# Substitutions in a minibinder against a plant E2 enzyme

The target is an E2 ubiquitin-conjugating enzyme from Magnoliopsida.

Target sequence: MTTPSRKRLMRDFKRLQQDPPAGISGAPQDNNIMLWNAVIFGPDDTPWDGGTFKLTLQFTEDYPNKPPTVRFVSRMFHPNIYADGSICLDILQNQWSPIYDVAAILTSIQSLLCDPNPNSPANSEAARMFSENKREYNRRVREIVEQSWTAD

Starting binder sequence: SSGGGPGSIAAREAEAEREEAILRNLVSHLFNLRLAANNLKYVKKFGKTDPKGAKRVAKQRKKYLKEAKKFFDKLMAILQ

All structures and outcomes here are computed predictions, and none has been tested in the laboratory.

## Candidate 1

Q: What does S28F do to the starting design?

A: It is predicted to diminish binding. S28, on the binder's first helix, only grazes target A27 and P28. The variant has no reliable modelled pose, so the cause is unclear. The start remains the running best.

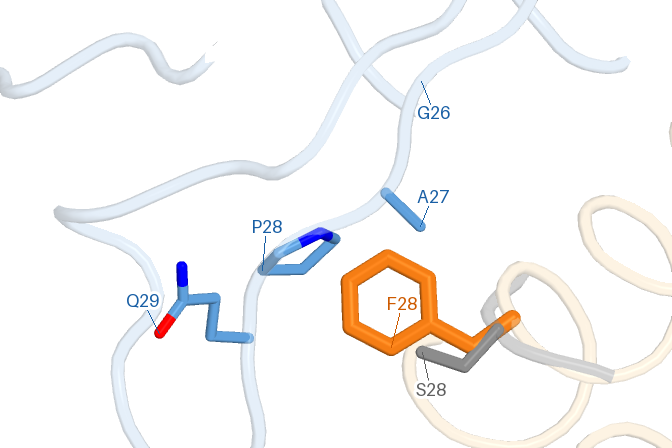
S28F overlaid on the earlier pose near target G26, A27, P28 and Q29, with the old side chain gray, the new one orange and target residues blue. Only one of the repeated predictions is pictured each time, with dashes for its possible hydrogen bonds; only those that persist from model to model count as bonds in the text.

## Candidate 2

Q: How does V57D, on the second helix, fare?

A: Predicted binding diminishes. Binder V57 rests against target W149, whereas the variant cannot be placed with confidence. Burying a charge beside that aromatic ring is probably costly.

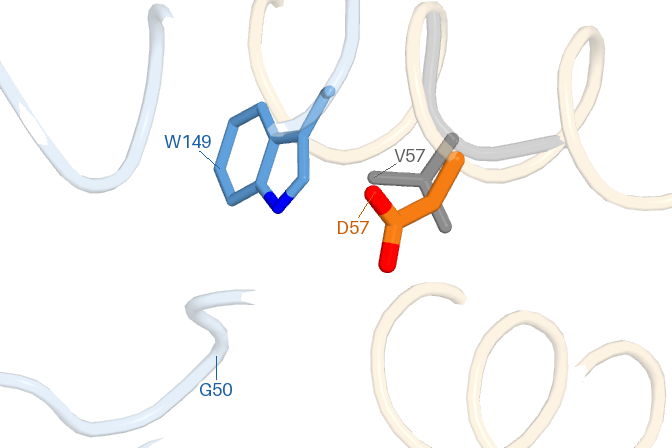
V57D overlaid on the earlier pose, with target G50 and W149.

## Candidate 3

Q: What follows from N38L, on the first helix?

A: It is expected to diminish binding. Binder N38 lies against target F41. Leucine might seem to suit that ring, yet no dependable pose emerges, suggesting that asparagine's polarity or shape matters.

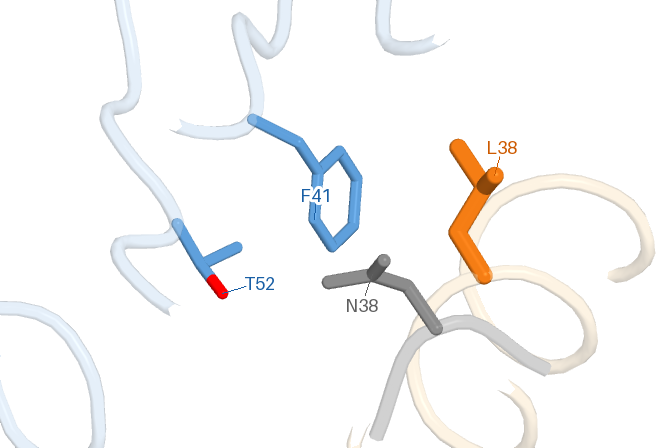
N38L beside target F41 and T52.

## Candidate 4

Q: How does K41R/F46D compare with the running best?

A: The pair is predicted to diminish binding. In the first helix, K41 forms a salt bridge with target D44, and F46 touches target D49. An aspartate could repel D49, but the variant's placement is uncertain and neither substitution is tested alone.

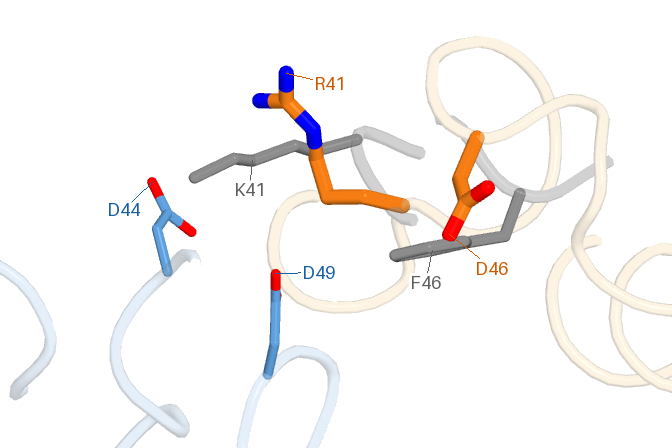
K41R/F46D overlaid on the earlier pose, with target D44 and D49.

## Candidate 5

Q: What is the effect of F31D/Y42F, both on the first helix?

A: Modelled binding diminishes. Binder F31 covers target strand residues S25 to A27 and N37 to V39, while Y42 meets target G50 and W149. The variant finds no convincing pose. A charge on the strand patch is a plausible cause, though Y42F may contribute.

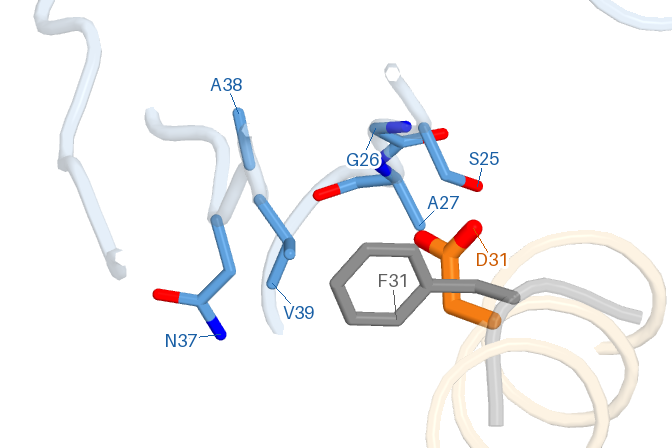
F31D overlaid on the earlier pose, with target S25 to A27 and N37 to V39.

## Candidate 6

Q: What happens with F46P/D50N?

A: Together they are predicted to diminish binding. Binder F46 contacts target D49, and binder loop residue D50 sits near the like-charged target E146. No trustworthy pose results. Proline may distort the first helix, outweighing any relief from removing the charge.

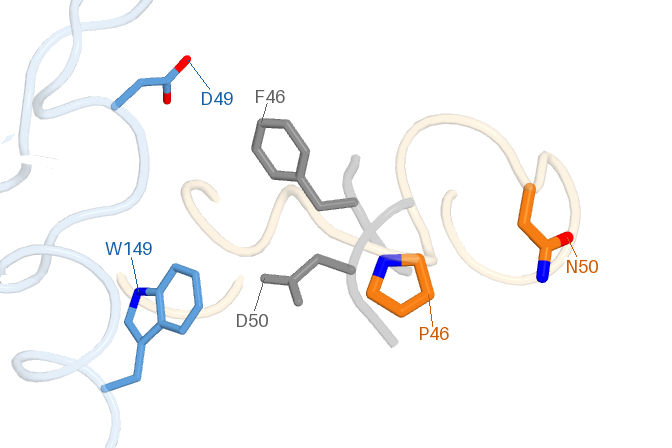
F46P/D50N with target D49 and W149.

## Candidate 7

Q: Does E20V change predicted binding?

A: Yes, it is predicted to diminish it. E20, on the first helix, leans on target M10. Valine could suit methionine chemically, but the variant's pose is unresolved and the contacts offer no explanation.

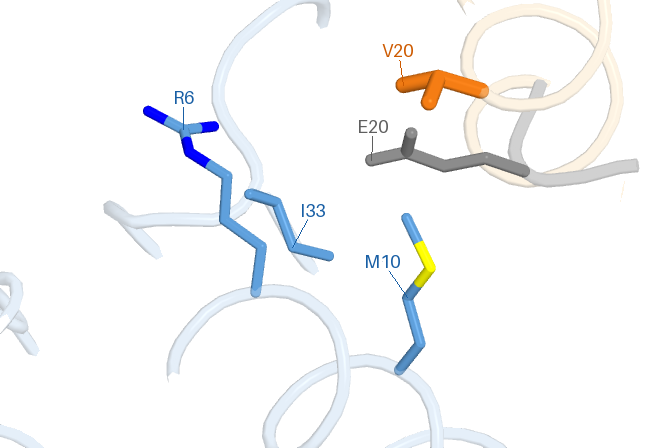
E20V near target R6, M10 and I33.

## Candidate 8

Q: How does R24W/D50G perform?

A: Computed binding diminishes. Binder R24, on the first helix, touches target P28, and binder D50 lies near target E146. The variant cannot be positioned reliably, so tryptophan's bulk, the lost positive charge and a looser loop all remain possible causes.

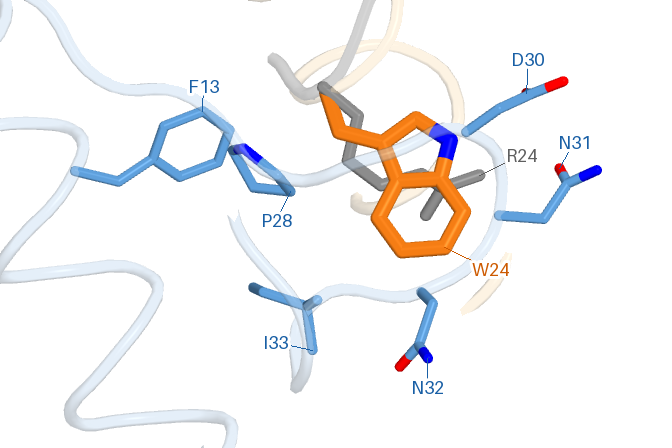
R24W with target F13, P28 and D30 to I33.

## Candidate 9

Q: What does F31N/F71Y do?

A: It is predicted to diminish binding, leaving the start as the running best. Binder F31 covers the target's strands, and F71, on the second helix, meets target D30. The new pose is uncertain. Asparagine probably replaces the ring's packing poorly, although the two effects cannot be separated.

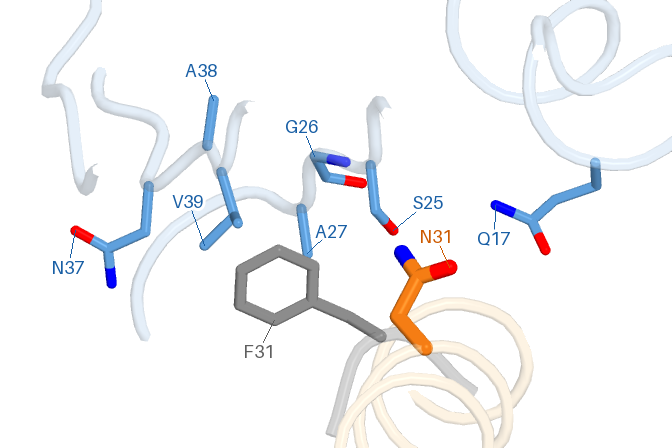
F31N overlaid on the earlier pose, with target Q17, S25 to A27 and N37 to V39.

## Candidate 10

Q: What comes of S28F/G53L?

A: The pair is predicted to boost binding greatly and becomes the running best. Where serine only grazed the target, F28 packs against A27, P28 and N37. On the second helix, G53 scarcely reached target W149, whereas L53 rests on target E146.

Neighbouring contacts shift too. Binder R24 gains target F13 and D30, binder L23 trades target M10 for Q17, and binder F31 loses target G26 and A27. Since S28F alone fared worse, G53L appears important, perhaps by adding packing and steadying its helix. Whether it would help without F28 is untested.

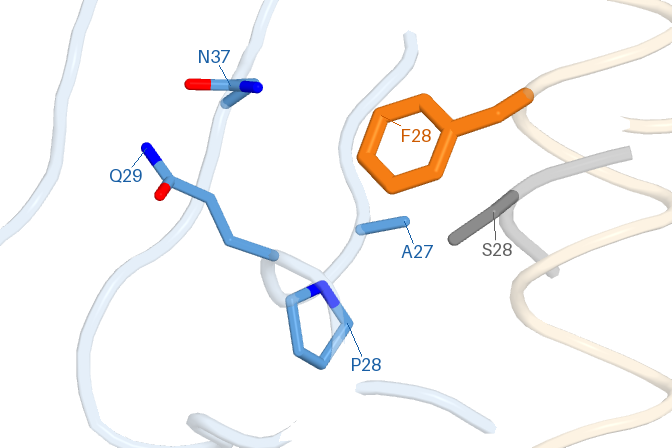
S28F with target A27, P28, Q29 and N37.

## Candidate 11

Q: With S28F/G53L carried forward, how does L23K/F31Y fare?

A: Predicted binding diminishes sharply. On the first helix, L23 contacts target F13 and Q17, and F31 contacts target S25, A38 and V39. The variant lacks a credible pose. Both substitutions put polar groups on nonpolar packing positions, and either could be responsible.

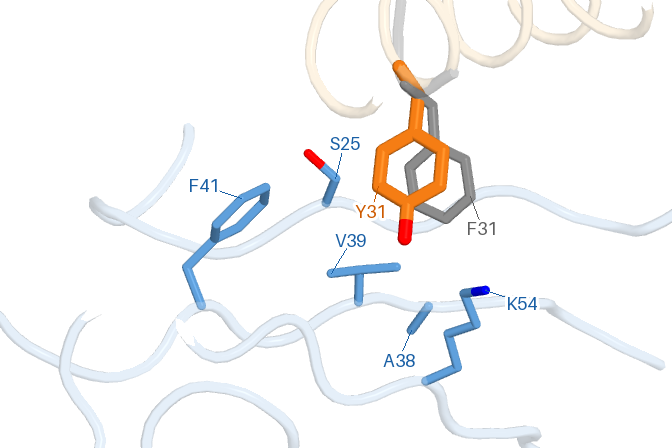
F31Y overlaid on the earlier pose, with target S25, A38, V39, F41 and K54.

## Candidate 12

Q: What is the effect of Y42Q?

A: Predicted binding is about the same, so the substitution is not kept. Binder Y42 touches target G50 and W149, while glutamine retains only W149. Binder L35 and Q60 also lose packing against target V39 and W149, respectively. The ring at position 42 seems dispensable.

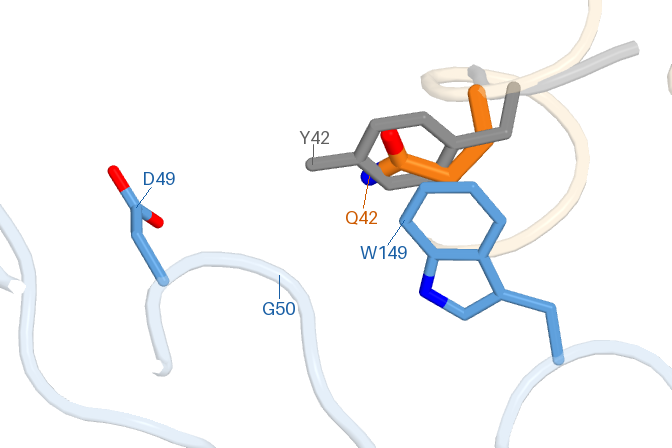
Y42Q with target D49, G50 and W149.

## Candidate 13

Q: What happens with F31S?

A: It is predicted to diminish binding severely. Binder F31 sits on target S25, A38 and V39, and with serine no reliable pose is found. This single substitution isolates position 31, suggesting that the strand patch needs a large nonpolar partner.

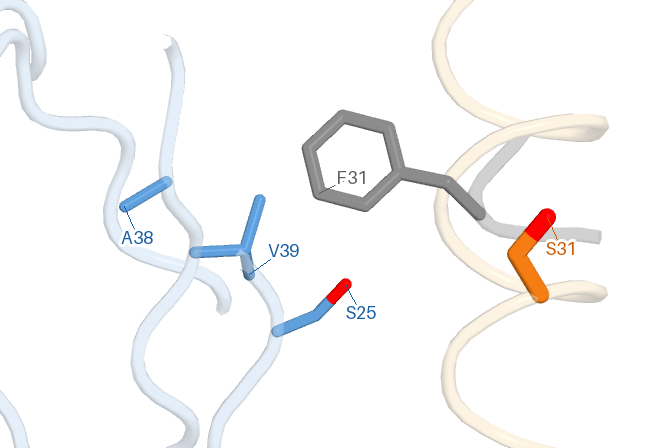
F31S with target S25, A38 and V39.

## Candidate 14

Q: How does A77E compare with the running best?

A: Modelled binding is essentially unchanged, and the running best stays. Neither alanine nor glutamate makes lasting contact with the target from this site near the end of the second helix.

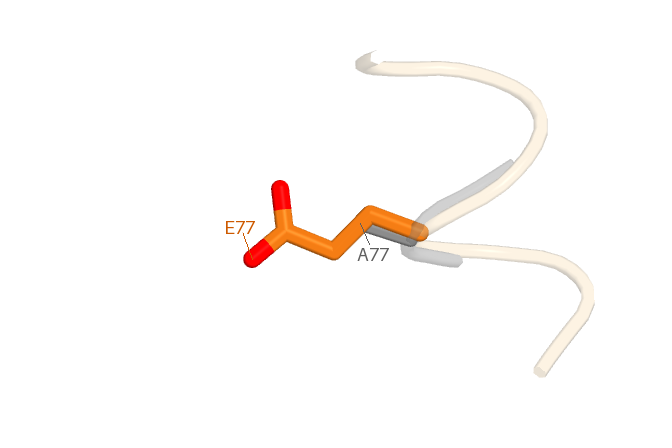
A77E, with no target residue near enough to draw.

## Candidate 15

Q: What does Q60S/K63R, on the second helix, do?

A: It is expected to diminish binding. Binder Q60 packs against target W149 and T150 and hydrogen-bonds to the backbone of A151, while the shorter serine hardly reaches them. Binder K63's salt bridge with target D152 gives way to a hydrogen bond from arginine to that residue's backbone. Either change could loosen the hold on the target's C-terminal end.

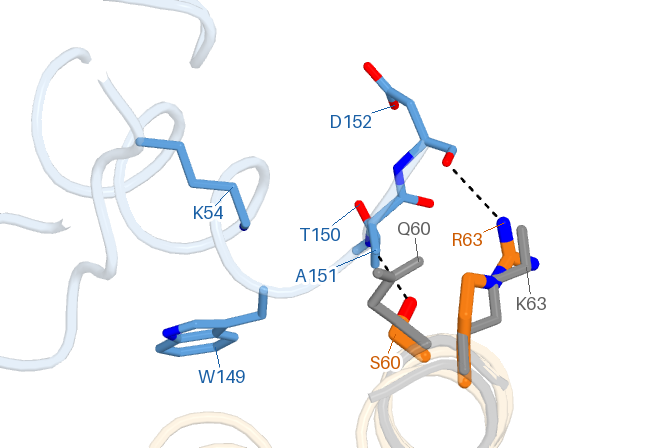
Q60S/K63R with target K54 and W149 to D152.

## Candidate 16

Q: What follows from E20I?

A: It is predicted to boost binding and joins the running best. Binder E20 touched target M10, whereas isoleucine reaches both M10 and F13. Binder R24 also gains target Q29, while binder L35 loses target V39. Isoleucine probably suits this nonpolar helix face. Hydrophobicity alone is no guarantee, since E20V fared worse, perhaps because valine is shorter or because that candidate lacked S28F/G53L.

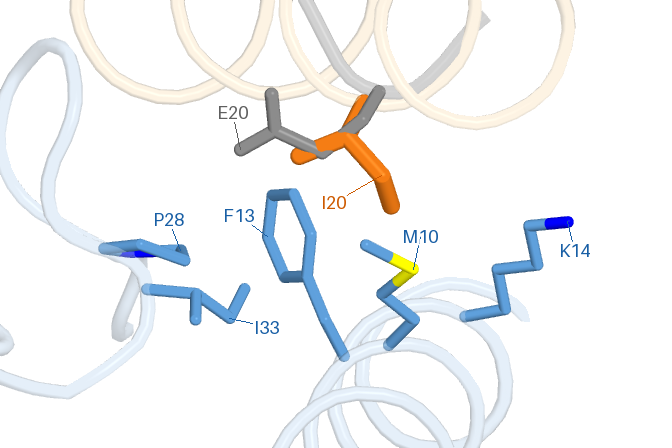
E20I with target M10, F13, K14, P28 and I33.

## Candidate 17

Q: With E20I also carried forward, how does F46Y perform?

A: Predicted binding holds about level, so F46 stays. Both rings lie against target W149, and the added hydroxyl brings no evident benefit.

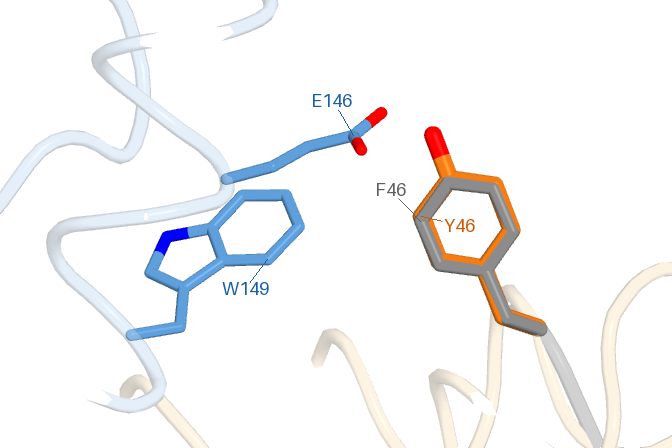
F46Y with target E146 and W149.

## Candidate 18

Q: What comes of V57Y?

A: Computed binding diminishes greatly. Binder V57 fits against target W149, but the tyrosine variant cannot be placed with any certainty. Taken with V57D, this suggests a snug site that prefers a compact nonpolar side chain.

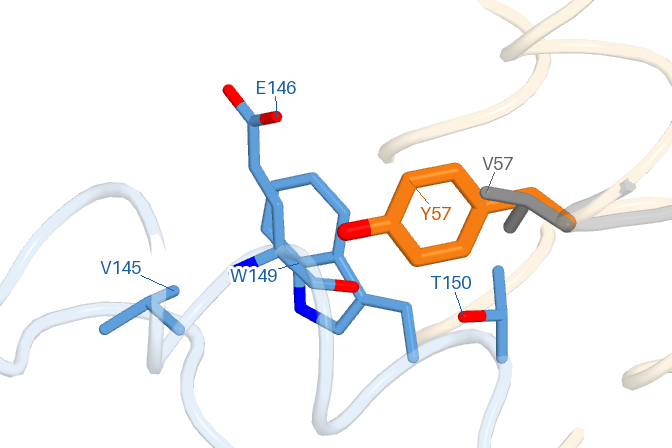
V57Y overlaid on the earlier pose, with target V145, E146, W149 and T150.

## Candidate 19

Q: How does N39T, on the first helix, fare?

A: It is predicted to diminish binding sharply. Binder N39 hydrogen-bonds to the backbone of target W149, while threonine makes no persistent contact. Binder N38 also loses packing against target F41 and T52, and binder F31 loses target A38, though binder L35 gains F41. The asparagine's bond may hold this stretch of helix in position.

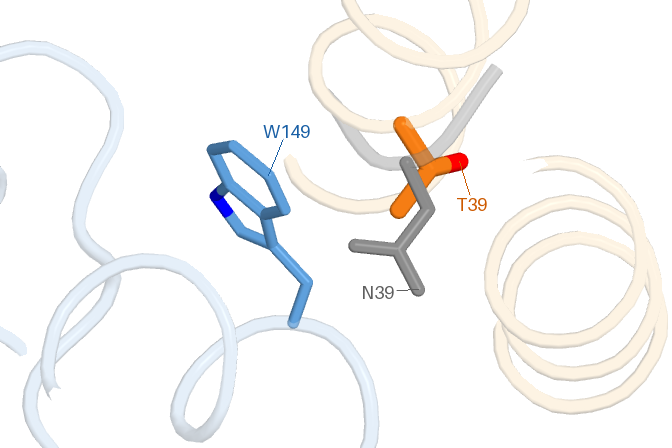
N39T beside target W149.

## What this target wants from a binder

The best design overall carries E20I/S28F/G53L, a combination predicted to boost binding greatly over the start.

Final sequence: SSGGGPGSIAAREAEAEREIAILRNLVFHLFNLRLAANNLKYVKKFGKTDPKLAKRVAKQRKKYLKEAKKFFDKLMAILQ

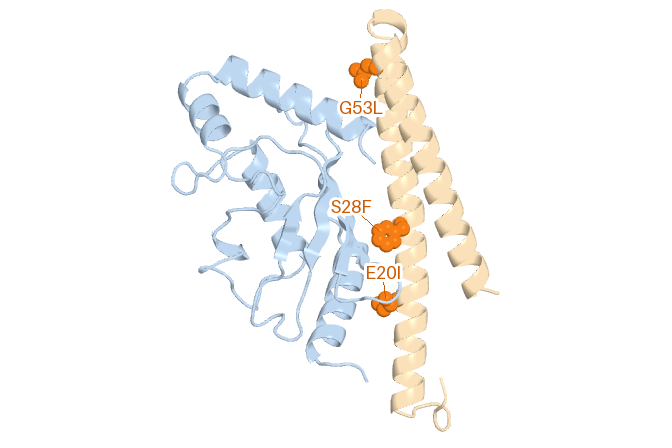
The final complex, with the target pale blue, the binder pale orange and the E20I/S28F/G53L side chains as orange spheres.

The predictions favor nonpolar packing along the binder's first helix: isoleucine at 20 against target M10 and F13, and phenylalanine at 31 on target S25, A38 and V39. Phenylalanine at 28 is supported only in company with leucine at 53.

Around target W149, they favor a compact valine at binder position 57 and a hydrogen-bonding asparagine at 39. Asparagine is also preferred to leucine at 38, beside target F41. Binder Q60 and K63, tested only together, supply long polar side chains that reach the target's C-terminal end.

Binder positions 42, 46 and 77 tolerate glutamine, tyrosine and glutamate, respectively. The predictions argue against small or polar residues at 31, an acidic or bulky residue at 57, and substitutions that give up hydrogen bonds to the target's backbone at W149 and A151.